A binder to this site on an HTH arsR-type domain-containing protein from Bacillota faces a mixed surface. Hydrophobic side chains from helices and a strand lie among polar and charged groups, so covering the former risks stripping water from the latter. The binder is a 64-residue miniprotein that meets the site with two helices. All structures and binding effects described here are computed, and none has been measured.

Target sequence: MKEVHILNSLEEINIVSDPIRLKIIMTLGTSPKNAQDLSDAIGVSRSKIHYHLKILEQNKIIEVVDTELINGITQKYFLPVAKAFIPNSEIFNKNVEEKVFSFKISGKSYKSFEKELNDLIKKYSQNDDTQESFQVQIYKLS

Starting binder: NLQPISEDKRRQFIEFFLRLRKALREDPGHYNVRALAKELERQIRIYYGAEVLREILEEAEKRI

Each mutant is made from, and compared with, the best design so far, called the reference.

## Mutant 1: p.Phe16Thr

Phe16, in the binder's first helix, rests against target Ile13 and Asn14. With threonine there, the design is predicted to bind worse. No reliable pose emerges, possibly because the small, polar side chain cannot cover the surface that the ring did.

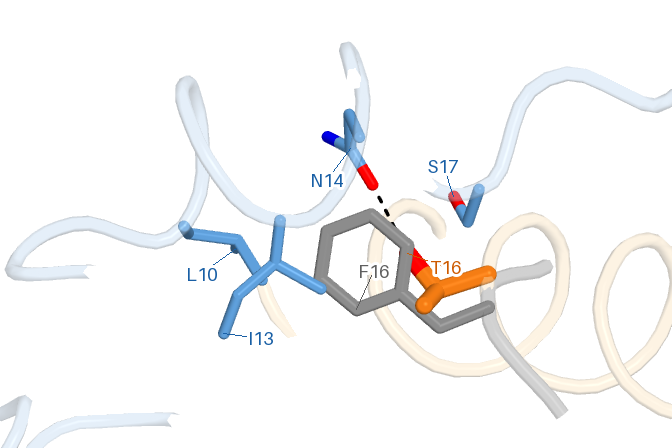
Close-up of p.Phe16Thr, with the old side chain in gray, the new one in orange, and target Leu10, Ile13, Asn14 and Ser17 in blue. Only one of the repeated predictions is pictured each time, with dashes for its possible hydrogen bonds; the text follows the consensus of the predictions, so the two can differ.

## Mutant 2: p.Ala23Tyr

Tyrosine replaces Ala23, a first-helix residue that touches target Leu22. The mutation is expected to reduce affinity. The binder can no longer be placed with confidence, and a plausible reading is that the ring needs more room than this position offers.

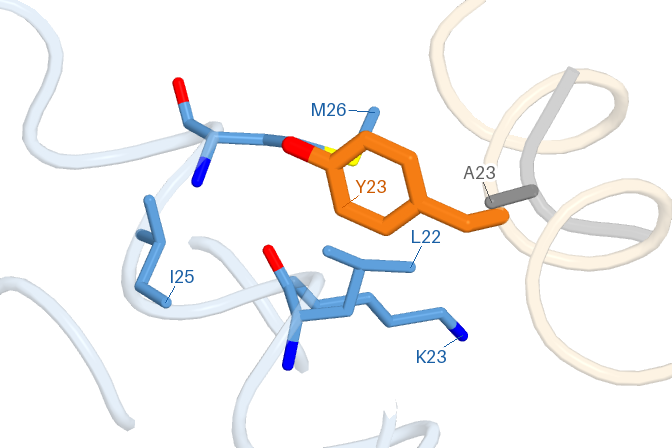
The p.Ala23Tyr mutant laid onto the reference pose, with target Leu22, Lys23, Ile25 and Met26.

## Mutant 3: p.Lys38Ile

Lys38, in the binder's second helix, has no lasting contact with the target. The isoleucine mutant ranks about the same and is not kept. It does reach target Tyr139, but that added contact apparently contributes little.

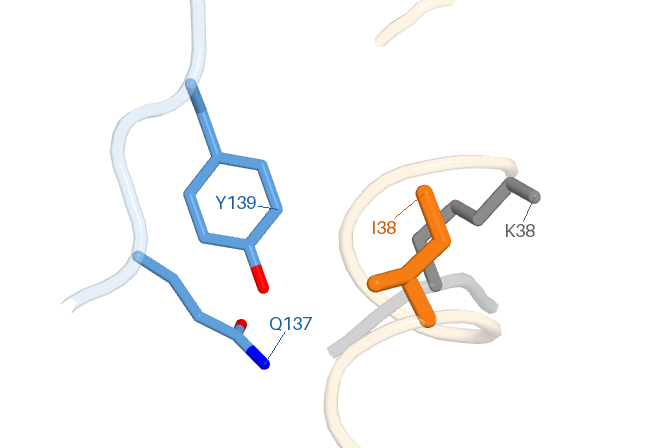
The site of p.Lys38Ile, with target Gln137 and Tyr139.

## Mutant 4: p.Glu15Lys

This mutation reverses the charge of first-helix Glu15, which has no consistent partner on the target. It is expected to enhance affinity, and the mutant becomes the reference. Lys15 forms a hydrogen bond with target Asn14, suggesting that a long side chain ending in a donor suits this amide.

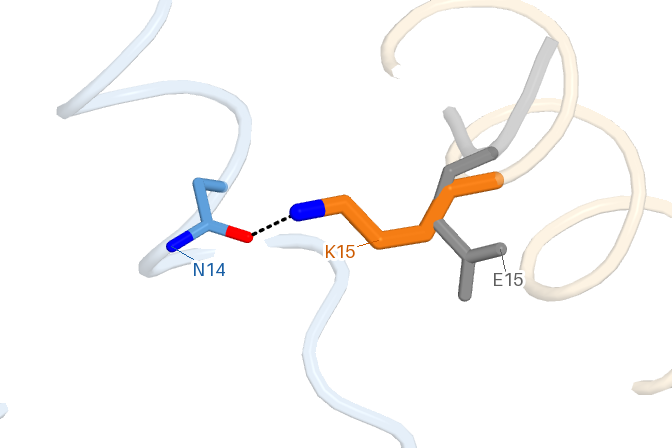
Close-up of p.Glu15Lys with target Asn14.

## Mutant 5: p.Glu39Ser

Glu39, in the second helix, lies against target Ile86 and Pro87. With serine in its place the design ranks far better, and the mutation is carried forward. Ser39 still touches Ile86, while binder Tyr31 gains packing against target Leu141 and Ser142, and binder Arg42 against target Tyr139. Removing a carboxylate from beside nonpolar residues may lower the cost of shedding water and let the helix settle.

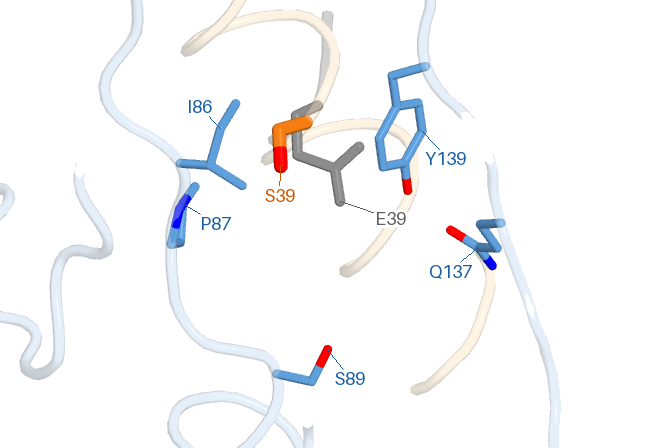
The site of p.Glu39Ser, with target Ile86, Pro87, Ser89, Gln137 and Tyr139.

## Mutant 6: p.Tyr31Arg

At the start of the second helix, Tyr31 contacts target Lys83, Leu141 and Ser142, hydrogen bonding to the backbone of the last two. Arginine leaves predicted affinity essentially unchanged, so tyrosine stays. Arg31 gives up those contacts and brings a like charge near Lys83; the contacts do not explain why this is tolerated.

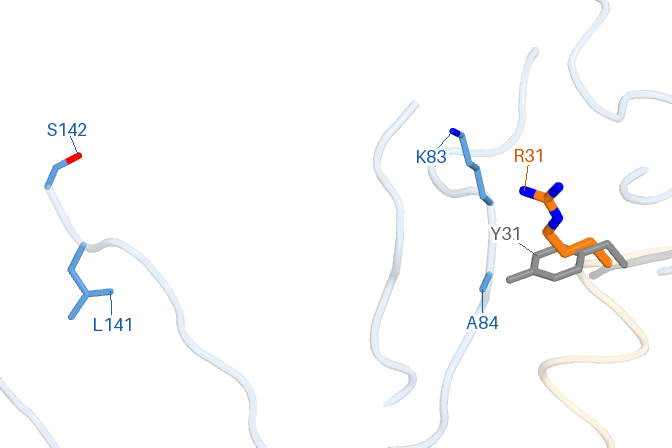
Close-up of p.Tyr31Arg with target Lys83, Ala84, Leu141 and Ser142.

## Mutant 7: p.Asn32Ala

The neighbouring binder residue, Asn32, hydrogen bonds to the backbone of target Lys83 and leans on target Phe85. The alanine mutant is predicted to bind better and becomes the reference. Ala32 only grazes target Lys83 and Ala84, and binder Gln43 loses a hydrogen bond to target Ser89. Contacts alone do not account for the gain, which may reflect alanine's preference for helices or the lower cost of burying it.

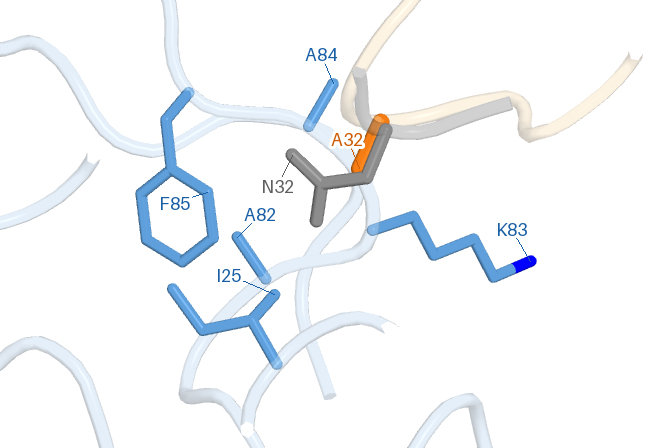
The site of p.Asn32Ala, with target Ile25, Ala82, Lys83, Ala84 and Phe85.

## Mutant 8: p.Leu36Ile

Second-helix Leu36, which sits against target Pro87, is exchanged for its isomer. This is expected to reduce affinity sharply. Ile36 meets target Phe85 instead, and binder Gln43 regains its bond to target Ser89. Since the two isomers are similarly hydrophobic, shape is the likely cause: branching next to the backbone may keep isoleucine from reaching the proline.

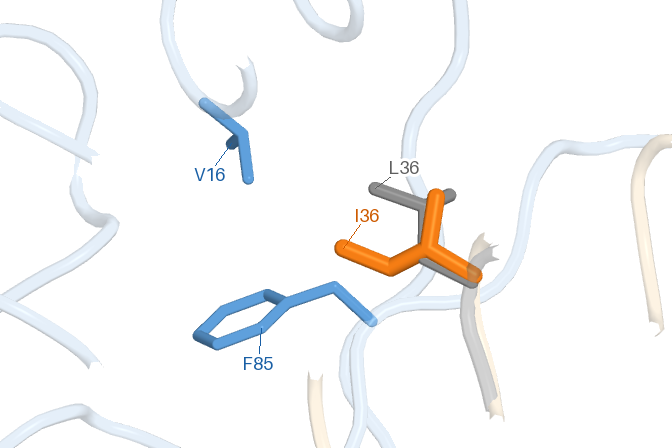
Close-up of p.Leu36Ile with target Val16 and Phe85, the reference binder laid onto the new pose.

## Mutant 9: p.Gln3Glu

Gln3, in the binder's N-terminal loop, touches target Asn93 and hydrogen bonds to it. Glutamate ranks about level with the reference and is not adopted. The hydrogen bond persists, probably because either side chain can accept one from asparagine.

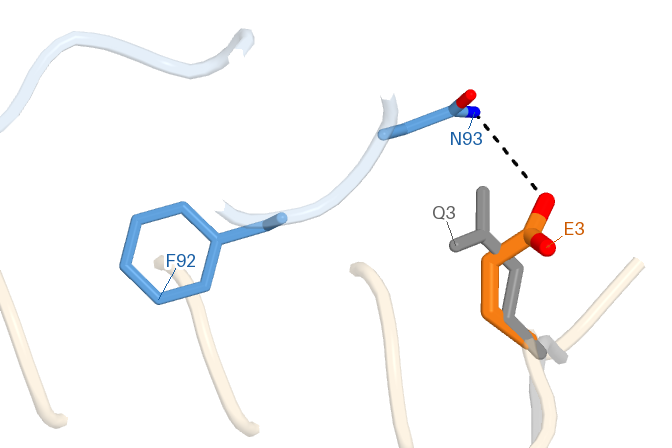
Close-up of p.Gln3Glu with target Phe92 and Asn93, the reference binder laid onto the new pose.

## Mutant 10: p.Tyr47Gln

Late in the second helix, Tyr47 lies across target Ser89, Phe92 and Asn93. The glutamine mutant ranks worse. Gln47 touches Phe92 and hydrogen bonds to Asn93, while binder Ser39 gains contact with target Pro87 and binder Gln43 loses its bond to that proline's backbone. The cost may come from this rearrangement of the neighbours.

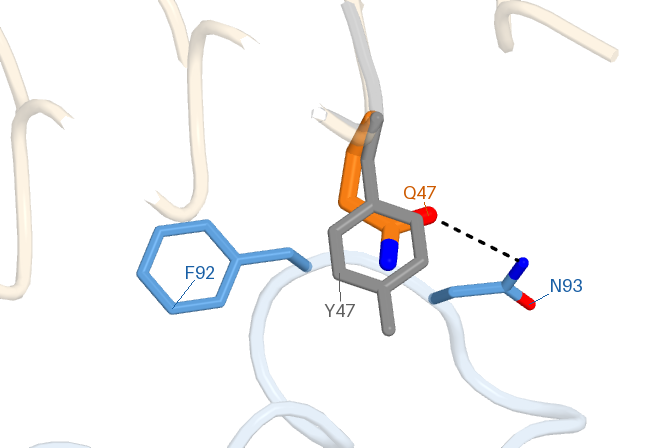
The site of p.Tyr47Gln, with target Phe92 and Asn93 and the reference binder overlaid on the new pose.

## Mutant 11: p.Ile44Arg

Arginine takes the place of Ile44, a second-helix residue in contact with target Phe92. The design is predicted to bind far worse and has no dependable pose. A long, charged side chain probably cannot stay hydrated in the nonpolar space beside the ring.

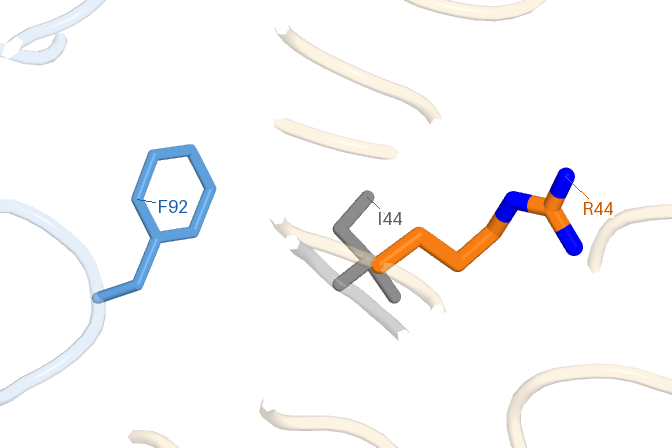
The p.Ile44Arg mutant laid onto the reference pose, with target Phe92.

## Mutant 12: p.Phe16Thr

This mutation returns in the current reference, where binder Phe16 touches target Leu10 as well as Ile13 and Asn14. It is again expected to reduce affinity. Thr16 only brushes target Ile13 and Ser17. Although binder Gln43 gains a hydrogen bond to target Ser89, binder Lys15 loses its bond to Asn14, and binder Arg19 those to Ser17 and the Asn14 backbone. The ring thus seems to help position its polar neighbours.

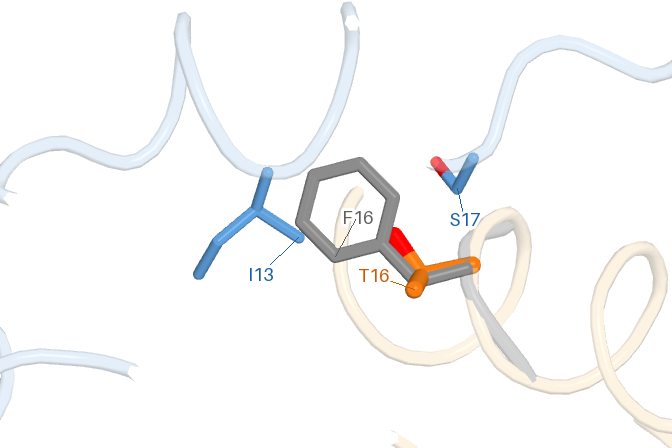
Close-up of p.Phe16Thr with target Ile13 and Ser17, the reference binder laid onto the new pose.

## Mutant 13: p.Arg19Glu

From the first helix, Arg19 hydrogen bonds to target Asn14 and Ser17 and stretches along Ser17, Asp18 and Pro19. The charge-reversed mutant ranks far worse. Glu19 retains only Pro19. Binder Leu40 gains target Ile13, but binder Ala23 and Val33 leave target Leu22, and binder Gln43 loses its bond to target Pro87. Glutamate cannot donate arginine's hydrogen bonds and may also be repelled by Asp18.

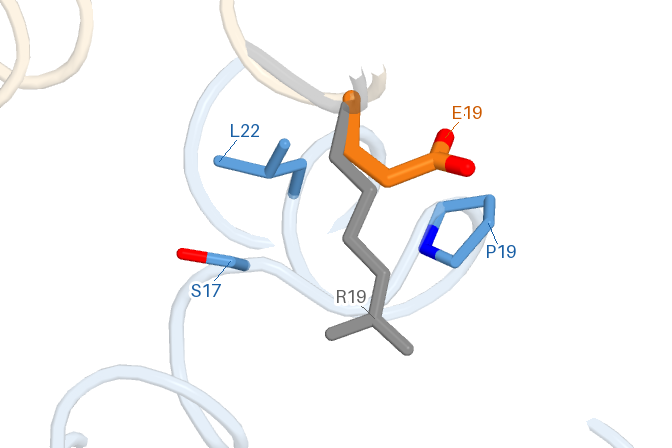
The site of p.Arg19Glu, with target Ser17, Pro19 and Leu22 and the reference binder overlaid on the new pose.

## Mutant 14: p.Tyr47Met

Binder Tyr47, against target Ser89, Phe92 and Asn93, now becomes a flexible, nonpolar methionine. Much worse binding is predicted. Met47 still touches Phe92 and Asn93, but binder Ile44 parts from Phe92, binder Phe16 from target Leu10, and binder Lys9 from the backbone of target Ile91. These scattered losses suggest a shift in how the binder sits.

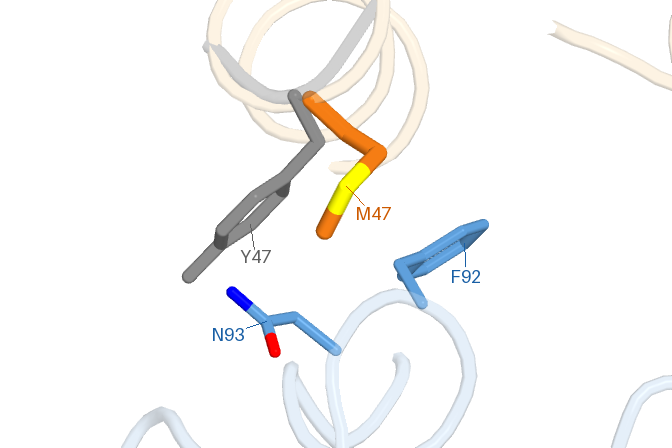
Close-up of p.Tyr47Met with target Phe92 and Asn93, the reference binder laid onto the new pose.

## Mutant 15: p.Tyr47Gly

Glycine removes the whole side chain with which Tyr47 meets target Ser89, Phe92 and Asn93. The mutant ranks about the same, and the reference stands. Gly47 scarcely reaches Phe92 and Asn93. Elsewhere, binder Tyr31 hydrogen bonds to target Ser102, binder Arg34 bonds to the backbone of target Leu141, and binder Arg42 forms a salt bridge with target Glu98. These may compensate for the missing ring.

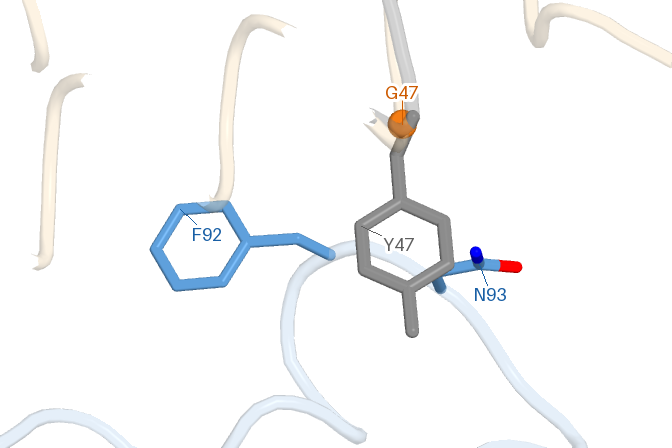
The site of p.Tyr47Gly, with target Phe92 and Asn93 and the reference binder overlaid on the new pose.

## Mutant 16: p.Tyr47Arg

Arginine puts a positive charge where Tyr47 contacts target Ser89, Phe92 and Asn93. It is expected to reduce affinity greatly. Arg47 touches Phe92 and hydrogen bonds to Asn93, yet binder Ile44 leaves Phe92, and binder Lys9 and Gln43 lose their bonds to the backbone of target Ile91 and Pro87, respectively. As with glutamine and methionine, a flexible replacement seems to disturb the surrounding contacts.

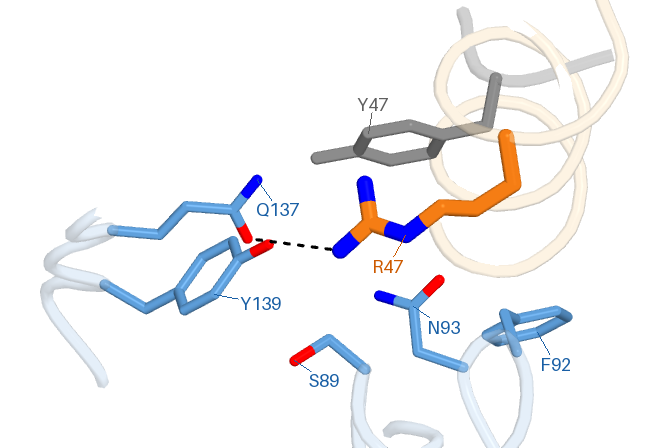
Close-up of p.Tyr47Arg with target Ser89, Phe92, Asn93, Gln137 and Tyr139.

## Mutant 17: p.Phe13Lys

Phe13, in the first helix, contacts both Leu10 and Phe92 of the target. The lysine mutant ranks far worse. No trustworthy pose is found, probably because a charge has replaced a ring in a hydrophobic cluster.

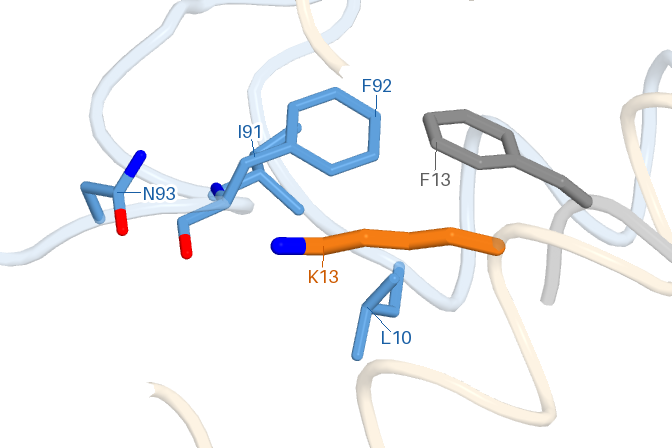
The site of p.Phe13Lys, with target Leu10, Ile91, Phe92 and Asn93.

## Mutant 18: p.Ala23Val

In the reference, binder Ala23 touches target Leu22 and Met26. With valine, the design is predicted to bind far worse. Val23 keeps only Met26, binder Val33 also loses Leu22, and binder Gln43 trades its bond to target Pro87 for one to target Ser89. Together with the tyrosine result, this suggests a tight space, though valine's weaker helix preference may contribute.

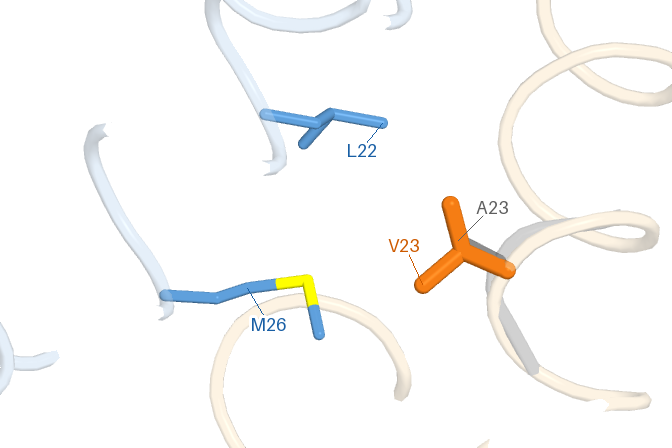
Close-up of p.Ala23Val with target Leu22 and Met26, the reference binder laid onto the new pose.

## Mutant 19: p.Gln43Ile

Second-helix Gln43 hydrogen bonds to the backbone of target Pro87 and Ser89 and lies against Ser89 and Phe92. Isoleucine is expected to reduce affinity by a wide margin. It touches all three residues but cannot hydrogen bond, likely leaving backbone groups covered without a partner. Binder Lys9, Phe16 and Val33 also lose their respective contacts with target Ile91, Leu10 and Leu22.

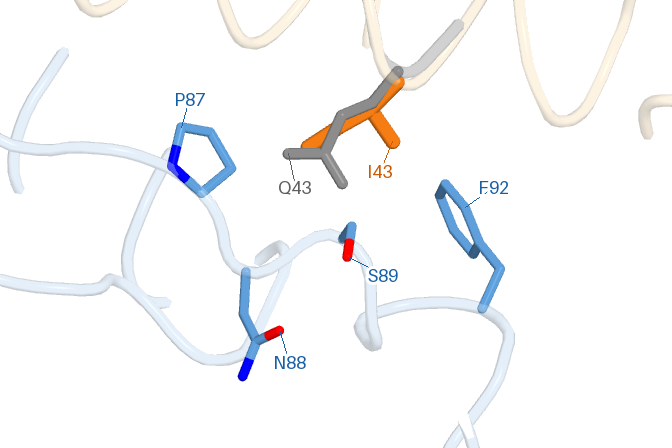
The site of p.Gln43Ile, with target Pro87, Asn88, Ser89 and Phe92 and the reference binder overlaid on the new pose.

## The resulting design

The best design overall is mutant 7, which carries p.Glu15Lys/p.Glu39Ser/p.Asn32Ala. It ranks far better than the starting binder, and its interface is predicted with confidence.

Final binder: NLQPISEDKRRQFIKFFLRLRKALREDPGHYAVRALAKSLERQIRIYYGAEVLREILEEAEKRI

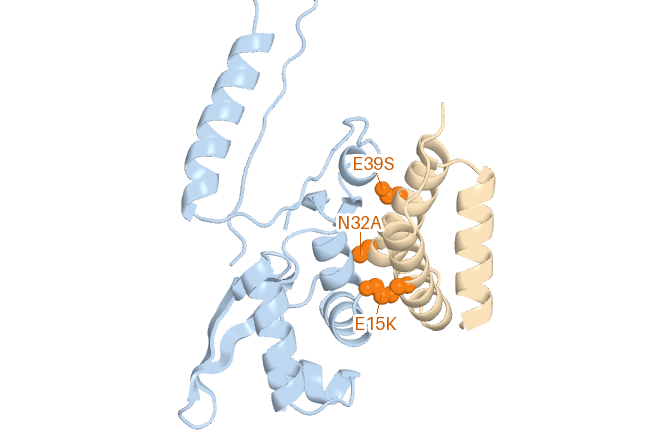
The whole final complex, with the target in pale blue, the binder in pale orange, and side chains that differ from the start as orange spheres.

## What this target wants

The predictions favor a hydrophobic core in which binder Phe13, Phe16 and Ile44 cover target Leu10, Ile13 and Phe92. The polar or charged replacements tried there all rank lower. Shape appears to matter nearby: binder position 36 prefers leucine to isoleucine against target Pro87, and position 23 prefers alanine to larger residues beside target Leu22 and Met26.

Around that core, the predictions favor long side chains that can donate hydrogen bonds. Binder Lys15 and Arg19 serve the target's Asn14 to Pro19 stretch, and binder Gln43 meets the target backbone at Pro87 and Ser89. Along the target strand, small residues rank better, with alanine at binder position 32 and serine at 39. Glutamate is best avoided at 15, 19 and 39.

Binder position 47 accepts tyrosine or glycine, while glutamine, methionine and arginine are predicted to bind worse. Positions 3, 31 and 38 are indifferent to the one substitution tried at each. Throughout, a new contact is no guarantee of better predicted binding, so each mutation needs judging by its effect on the whole interface.